# Side-chain changes in a minibinder against the Shiga toxin A subunit

This site on the Shiga toxin A subunit from Enterobacterales posed a problem of mixed chemistry. A binder had to satisfy the backbone of an exposed strand while covering a surface where aliphatic, aromatic and charged side chains lay close together. All structures and effects described here came from computational assessment of the interface, and none from experiment.

Target sequence: MKLPILTLGFFSFYAFSAVTPDECIKLNNGIGSAMYITMLDDLKLVRENINEGKTQTKIVSITPVTYPLAIVYGKEEKRLSGEHSEDRTTAEEYAQGFMADHARNIIAEYTFKNKEGKENVFLASAFASDNDCSVRFNGYIIVKRDF

Starting binder, 68 residues: QGKIKIDFSELAKNDPNREENSEEALQLIQAVPVKTDSFDEVMQEIMDEVRESGSLLDLIRKLKEALA

Predicted structure:
Amino acid sequence: MKLPILTLGFFSFYAFSAVTPDECIKLNNGIGSAMYITMLDDLKLVRENINEGKTQTKIVSITPVTYPLAIVYGKEEKRLSGEHSEDRTTAEEYAQGFMADHARNIIAEYTFKNKEGKENVFLASAFASDNDCSVRFNGYIIVKRDF
Amino acid sequence: QGKIKIDFSELAKNDPNREENSEEALQLIQAVPVKTDSFDEVMQEIMDEVRESGSLLDLIRKLKEALA
Repeated sequence: MKLPILTLGFFSFYAFSAVTPDECIKLNNGIGSAMYITMLDDLKLVRENINEGKTQTKIVSITPVTYPLAIVYGKEEKRLSGEHSEDRTTAEEYAQGFMADHARNIIAEYTFKNKEGKENVFLASAFASDNDCSVRFNGYIIVKRDF
Repeated sequence: QGKIKIDFSELAKNDPNREENSEEALQLIQAVPVKTDSFDEVMQEIMDEVRESGSLLDLIRKLKEALA
């Protein structure tokens, strides 16, 4: 069947091109959408008041996810999941998952503007791999908060 | 819950090297649990002390001490 083979090839090609760090930090991709939604929730903001077209994104650093960093988040995932007696995943297993597929620790700067032109600036940290923009959203610091 | 969510805007607003110092602070914060296994306790203590000084450089110094 020609269609299944051709379709599989196109899926692989398009999926691969969507997971570069530059693509992952865009507002409509895994890291950018996580930061945006998290800002709206944490700061109690309404999406309609954000000028999405003025959002600026910038990669600040890209480093490999190394074991010392991965085990930090593996232990945290275990602590959070340890409230559920059914979860048998160990901290080490979480850490190995965070390192998979050449995962990178990406620090990105997000400048959000509201409709009045006021500015919030965040540094976000996230893990992304060759195959997944959403390995783990680690959180943020606020560097500037005008709204 | 298990995510870094810290507002440094007051500490950062008067720092002439805000971008570089904020990046360094975030990098250090990411490493805190490796040494202590208790991120929330360590960060709360550091933030309580830094709140009085209001300095991003003091935050960086205390983070480095916690990781030493």

In the starting model, the binder's first strand paired with target residues N138 to I142, and its second helix lay across the neighbouring sheet, reaching a target helix at V72. Each variant was made from the running best and compared with it.

## 1. E23I

E23I, in the second helix, was expected to enhance affinity greatly. The glutamate had rested against target V60, whereas isoleucine reached both V60 and L123, probably suiting this nonpolar patch better than a charged group did. Elsewhere, binder V34 gained contact with target L69, and binder Q27 lost its packing against target I107. The change was carried forward.

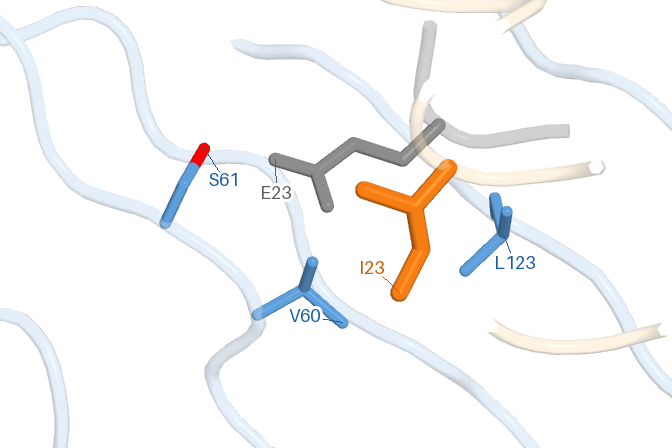
E23I with target V60, S61 and L123, showing the old side chain in gray, the new one in orange and target residues in blue. Here and below, any dashes link polar atoms that lie close in one sampled model; some don't hold up in repeat predictions, and the text doesn't count them.

## 2. I23V

I23V left predicted affinity about the same. Valine, also branched but one carbon smaller, still met target V60 and L123, suggesting that either aliphatic residue could cover the patch. The running best kept isoleucine.

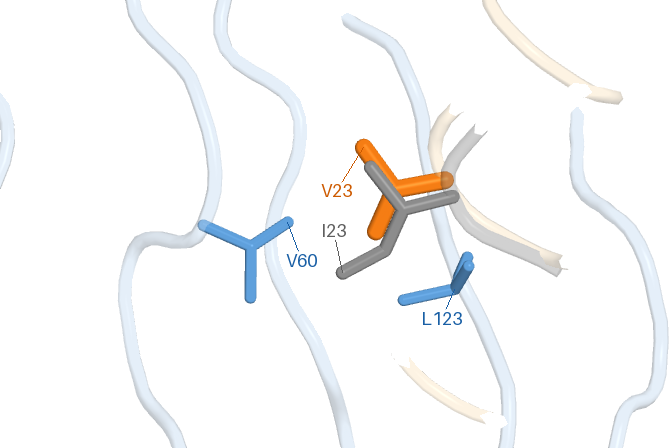
I23V beside target V60 and L123.

## 3. L26Q

L26Q was expected to reduce affinity sharply and was set aside. From the second helix, leucine had nestled against target I107, L123 and I141, but glutamine held no steady contact. The binder shifted, and its I23 lost target L123. A polar amide was probably a poor match for this hydrophobic cluster.

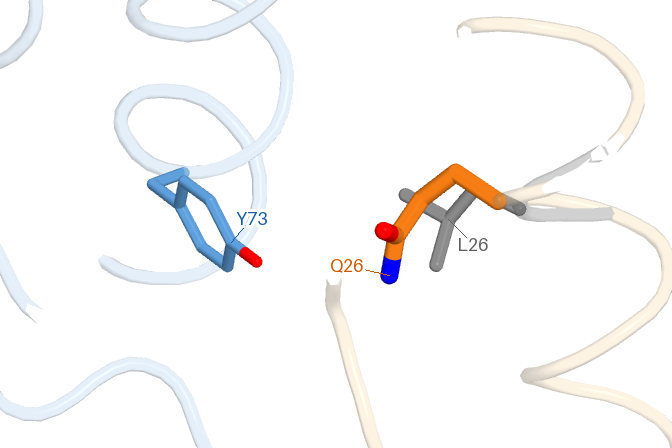
L26Q with target Y73, the old binder superimposed on the new pose.

## 4. L26N

A large reduction in affinity was also expected from L26N. The variant could not be placed reliably on the target, so its contacts were unknown. Both amide substitutions pointed to a need for nonpolar bulk against target I107, L123 and I141, and leucine stayed.

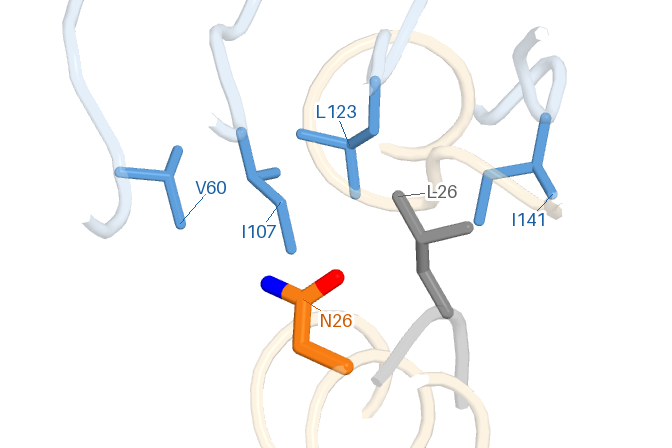
L26N overlaid on the earlier design's pose, with target V60, I107, L123 and I141.

## 5. S22F

S22F, in the second helix, had little expected effect on affinity and was not kept. Serine had touched target V143, and phenylalanine added I141. Binder I23 lost target L123, however, which may have offset the gain. Binder K3 and R18 exchanged packing for hydrogen bonds to the backbones of target N138 and V143, respectively, and K3 came near the like charge of target R79.

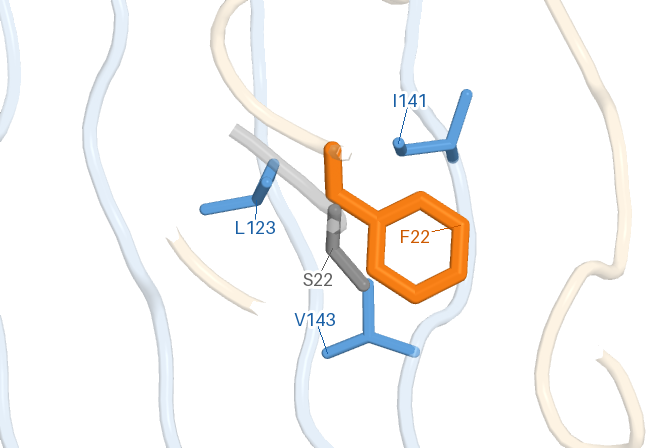
S22F among target L123, I141 and V143.

## 6. K5F

K5F, in the first strand, was expected to reduce affinity. Lysine had lain against target Y140 and D42, forming a salt bridge with the latter. Phenylalanine preserved only the Y140 contact, which apparently could not replace the charge pair, so lysine was retained.

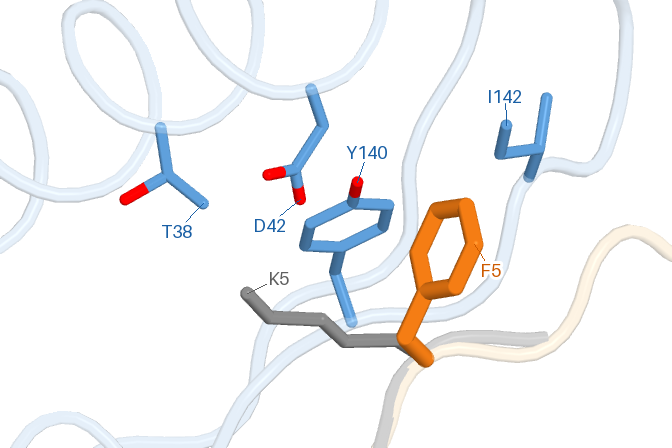
K5F with target T38, D42, Y140 and I142.

## 7. Q27S

No appreciable change in affinity was expected from Q27S. In the running best, this second-helix glutamine only grazed target S61 and I107, and serine just brushed I107. There seemed to be little to lose by shortening it. Glutamine remained.

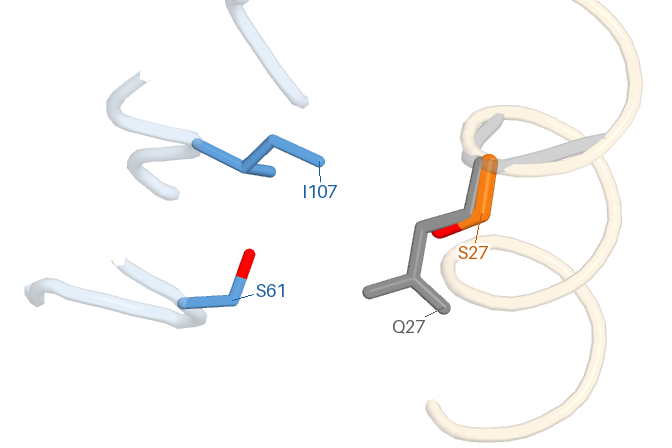
Q27S near target S61 and I107.

## 8. D7K

D7K, a charge reversal in the first strand, was expected to reduce affinity greatly and was discarded. Aspartate had contacted target I142 and formed a salt bridge with target R145. Lysine found no lasting partner, plausibly because the arginine repelled it. Packing was also lost between binder K5 and target D42, and between binder V34 and target L69.

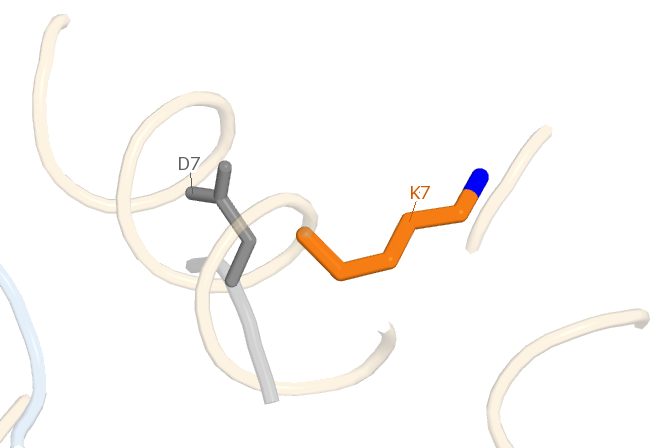
D7K with the old binder superimposed on the new pose and no target residue near enough to draw.

## 9. D7E

With D7E, predicted affinity was essentially unchanged. Glutamate preserved both the contact with target I142 and the salt bridge to R145. Set against the lysine variant, this suggested that negative charge mattered more here than side-chain length. The running best kept aspartate.

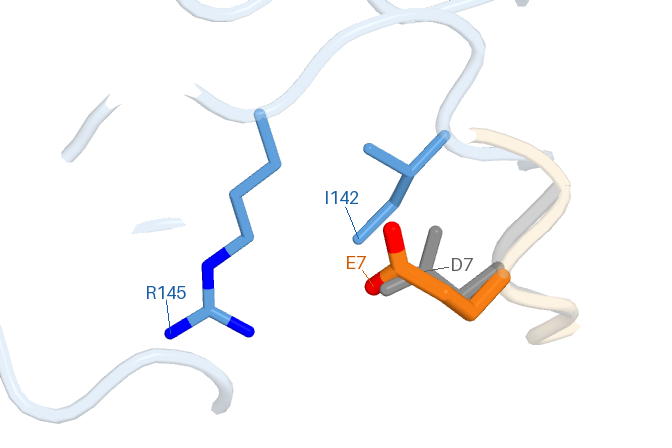
D7E beside target I142 and R145.

## 10. K3I

K3I, in the loop before the first strand, was expected to leave affinity much as it was. Lysine had packed against target F137 and N138, while isoleucine merely skimmed target R136 through G139. The lysine's packing therefore seemed to contribute little. The change was not adopted.

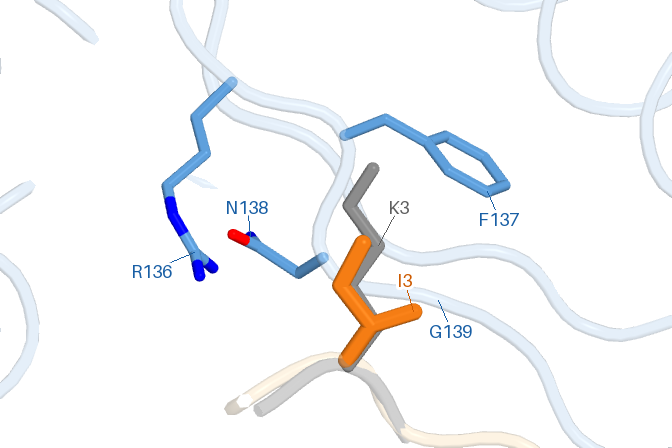
K3I along target R136, F137, N138 and G139.

## 11. K5I

Reduced affinity was expected for K5I, which was dropped. Like phenylalanine, isoleucine kept contact with target Y140 but gave up the packing and salt bridge with D42. The bridge between binder D7 and target R145 also disappeared. Both nonpolar replacements thus implicated the lysine's charge as its useful feature.

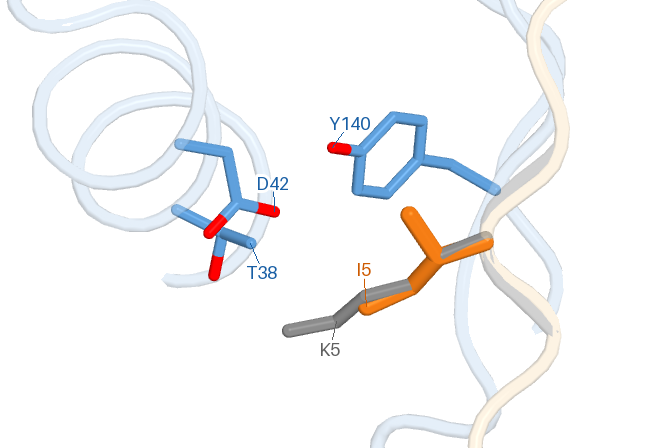
K5I with target T38, D42 and Y140.

## 12. K3F

K3F made no clear difference to predicted affinity, and lysine stayed. The ring maintained the contacts with target F137 and N138 and extended them to G139. Since neither sparser nor broader packing had altered the outcome, this loop position appeared tolerant.

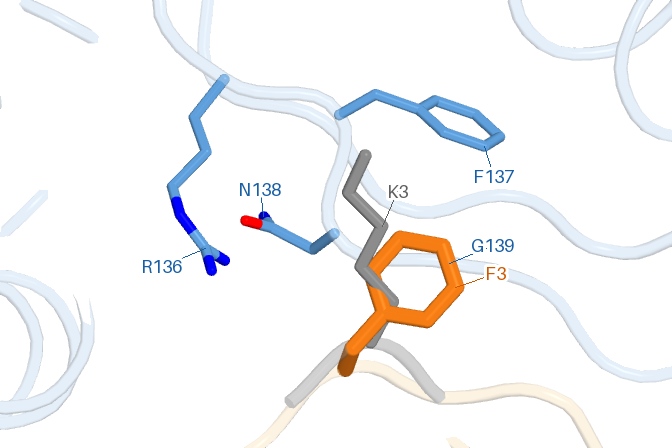
K3F along target R136, F137, N138 and G139.

## 13. R18A

Affinity was expected to hold steady with R18A, in the second helix. The arginine's contact with target V143 vanished, but binder A12 now met that valine and may have compensated. The running best was unchanged.

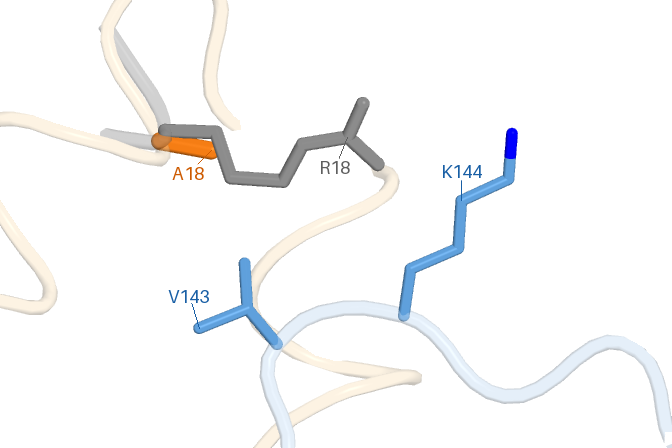
R18A near target V143 and K144.

## 14. P33Q

P33Q was expected to enhance affinity and joined E23I in the running best. Proline, late in the second helix, had leaned on target V72. Glutamine instead lay against target Y73 and hydrogen-bonded to it, and binder Q30 gained a hydrogen bond to the same tyrosine. This polar network probably accounted for the benefit, although removing a proline from a helix may also have helped.

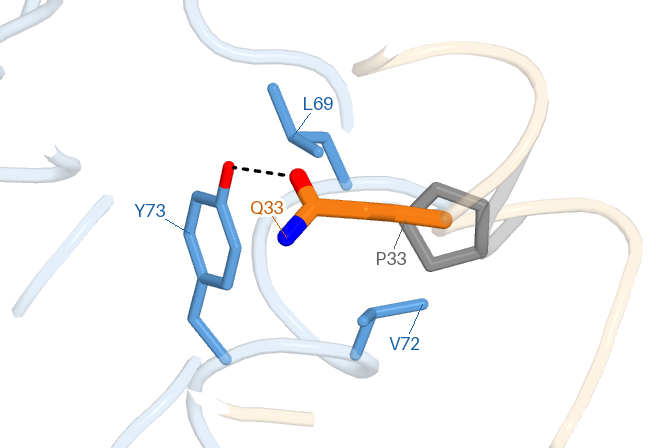
P33Q with target L69, V72 and Y73.

## 15. Q27W

Q27W was predicted to be roughly neutral for affinity and was not retained. Where glutamine had made only glancing contact, tryptophan packed against target S61 and I107 and hydrogen-bonded to S61. The contacts did not explain why this brought no advantage.

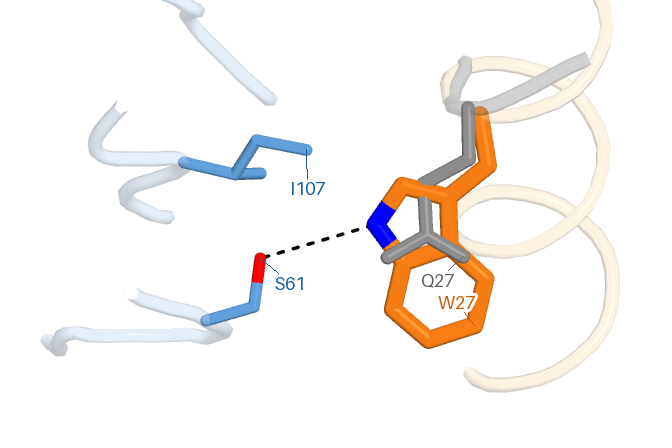
Q27W beside target S61 and I107.

## 16. E19F

For E19F, in the second helix, expected affinity stayed about level. Glutamate had formed a salt bridge with target K58 while sitting near the like-charged E109. Phenylalanine exchanged both for nonpolar contact with target V121 and V143, apparently an even trade. Glutamate was kept.

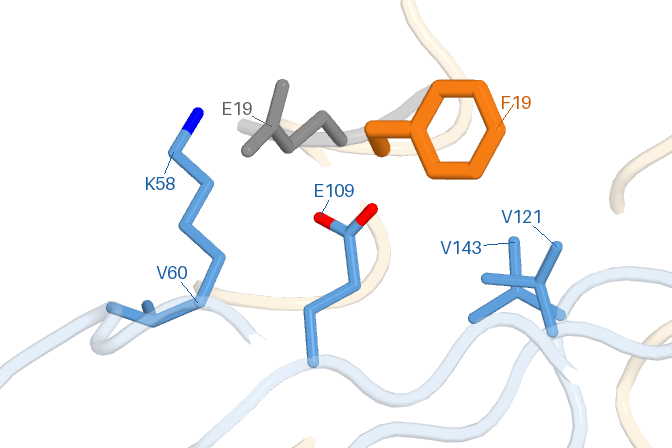
E19F with target K58, V60, E109, V121 and V143.

## 17. G2Y

G2Y was expected neither to enhance nor to reduce affinity appreciably, and glycine remained. Glycine had scarcely reached target E76, whereas tyrosine lay against V72, Y73 and E76. The cost of ordering the binder's terminal loop might have cancelled the added packing.

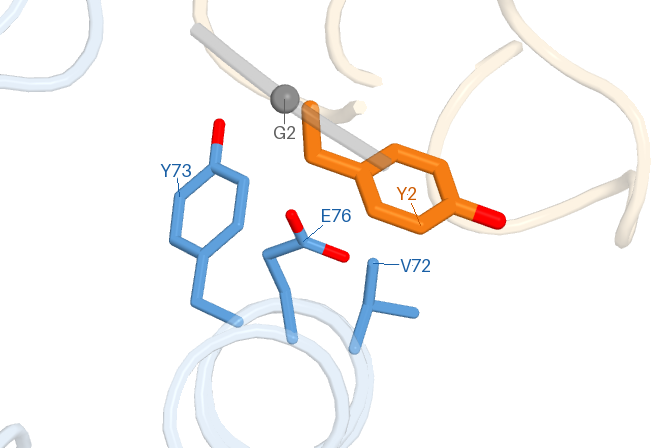
G2Y near target V72, Y73 and E76.

## 18. F8I

Enhanced affinity was expected from F8I, in the loop just after the first strand, and the change was carried forward. Both residues packed against target I141 and shared a backbone hydrogen bond with target I142, so the contacts alone did not explain the gain. The smaller, β-branched isoleucine may have fitted the end of the paired strand more comfortably.

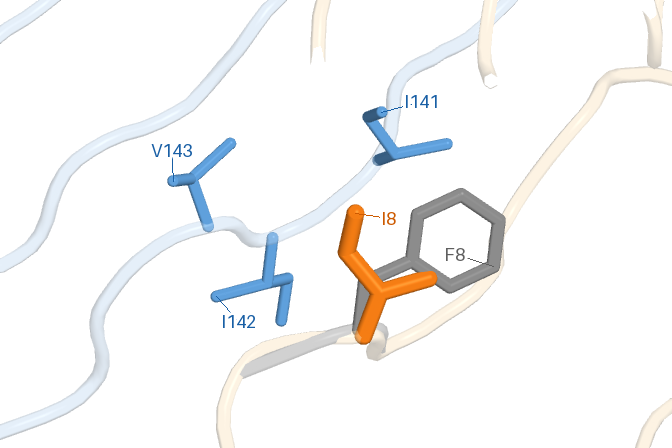
F8I beside target I141, I142 and V143.

## The final design and the target's preferences

The best design overall combined E23I, P33Q and F8I, and its predicted affinity was far greater than that of the starting binder. Its interface was modelled with confidence.

Final binder: QGKIKIDISELAKNDPNREENSIEALQLIQAVQVKTDSFDEVMQEIMDEVRESGSLLDLIRKLKEALA

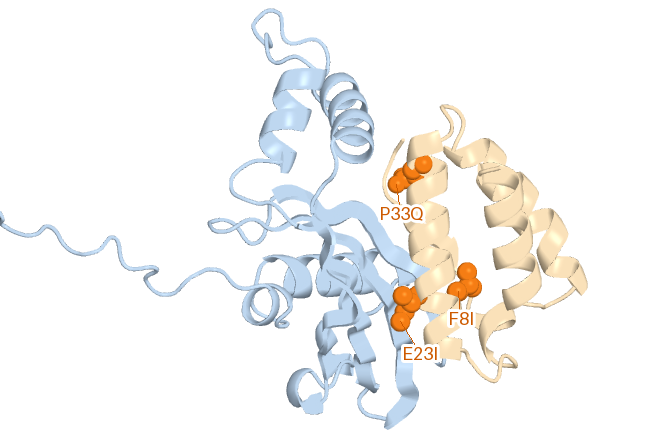
The whole final complex, with the target in pale blue, the binder in pale orange and the side chains that differ from the start as orange spheres.

The predictions favored a binder whose backbone, from I4 to S9, paired with target N138, Y140 and I142, with complementary charges along the way. Binder position 5 suited a lysine facing target D42, and position 7 suited either aspartate or glutamate facing target R145. At binder position 8, isoleucine was preferred to phenylalanine against target I141.

On the binder's second helix, the models favored isoleucine or valine at position 23, over target V60 and L123, and leucine at position 26, against target I107, L123 and I141. Farther along, the preference turned polar. Binder Q33 and Q30 both hydrogen-bonded to target Y73, and Q30, which was never varied, also bonded to target N105 and S125.

Large aromatic side chains at binder positions 2, 3, 19, 22 and 27 added packing without a predicted benefit. The changes to avoid, according to the predictions, were polar amides at position 26, a return to glutamate at 23, a positive charge at 7 and nonpolar replacements for the lysine at 5.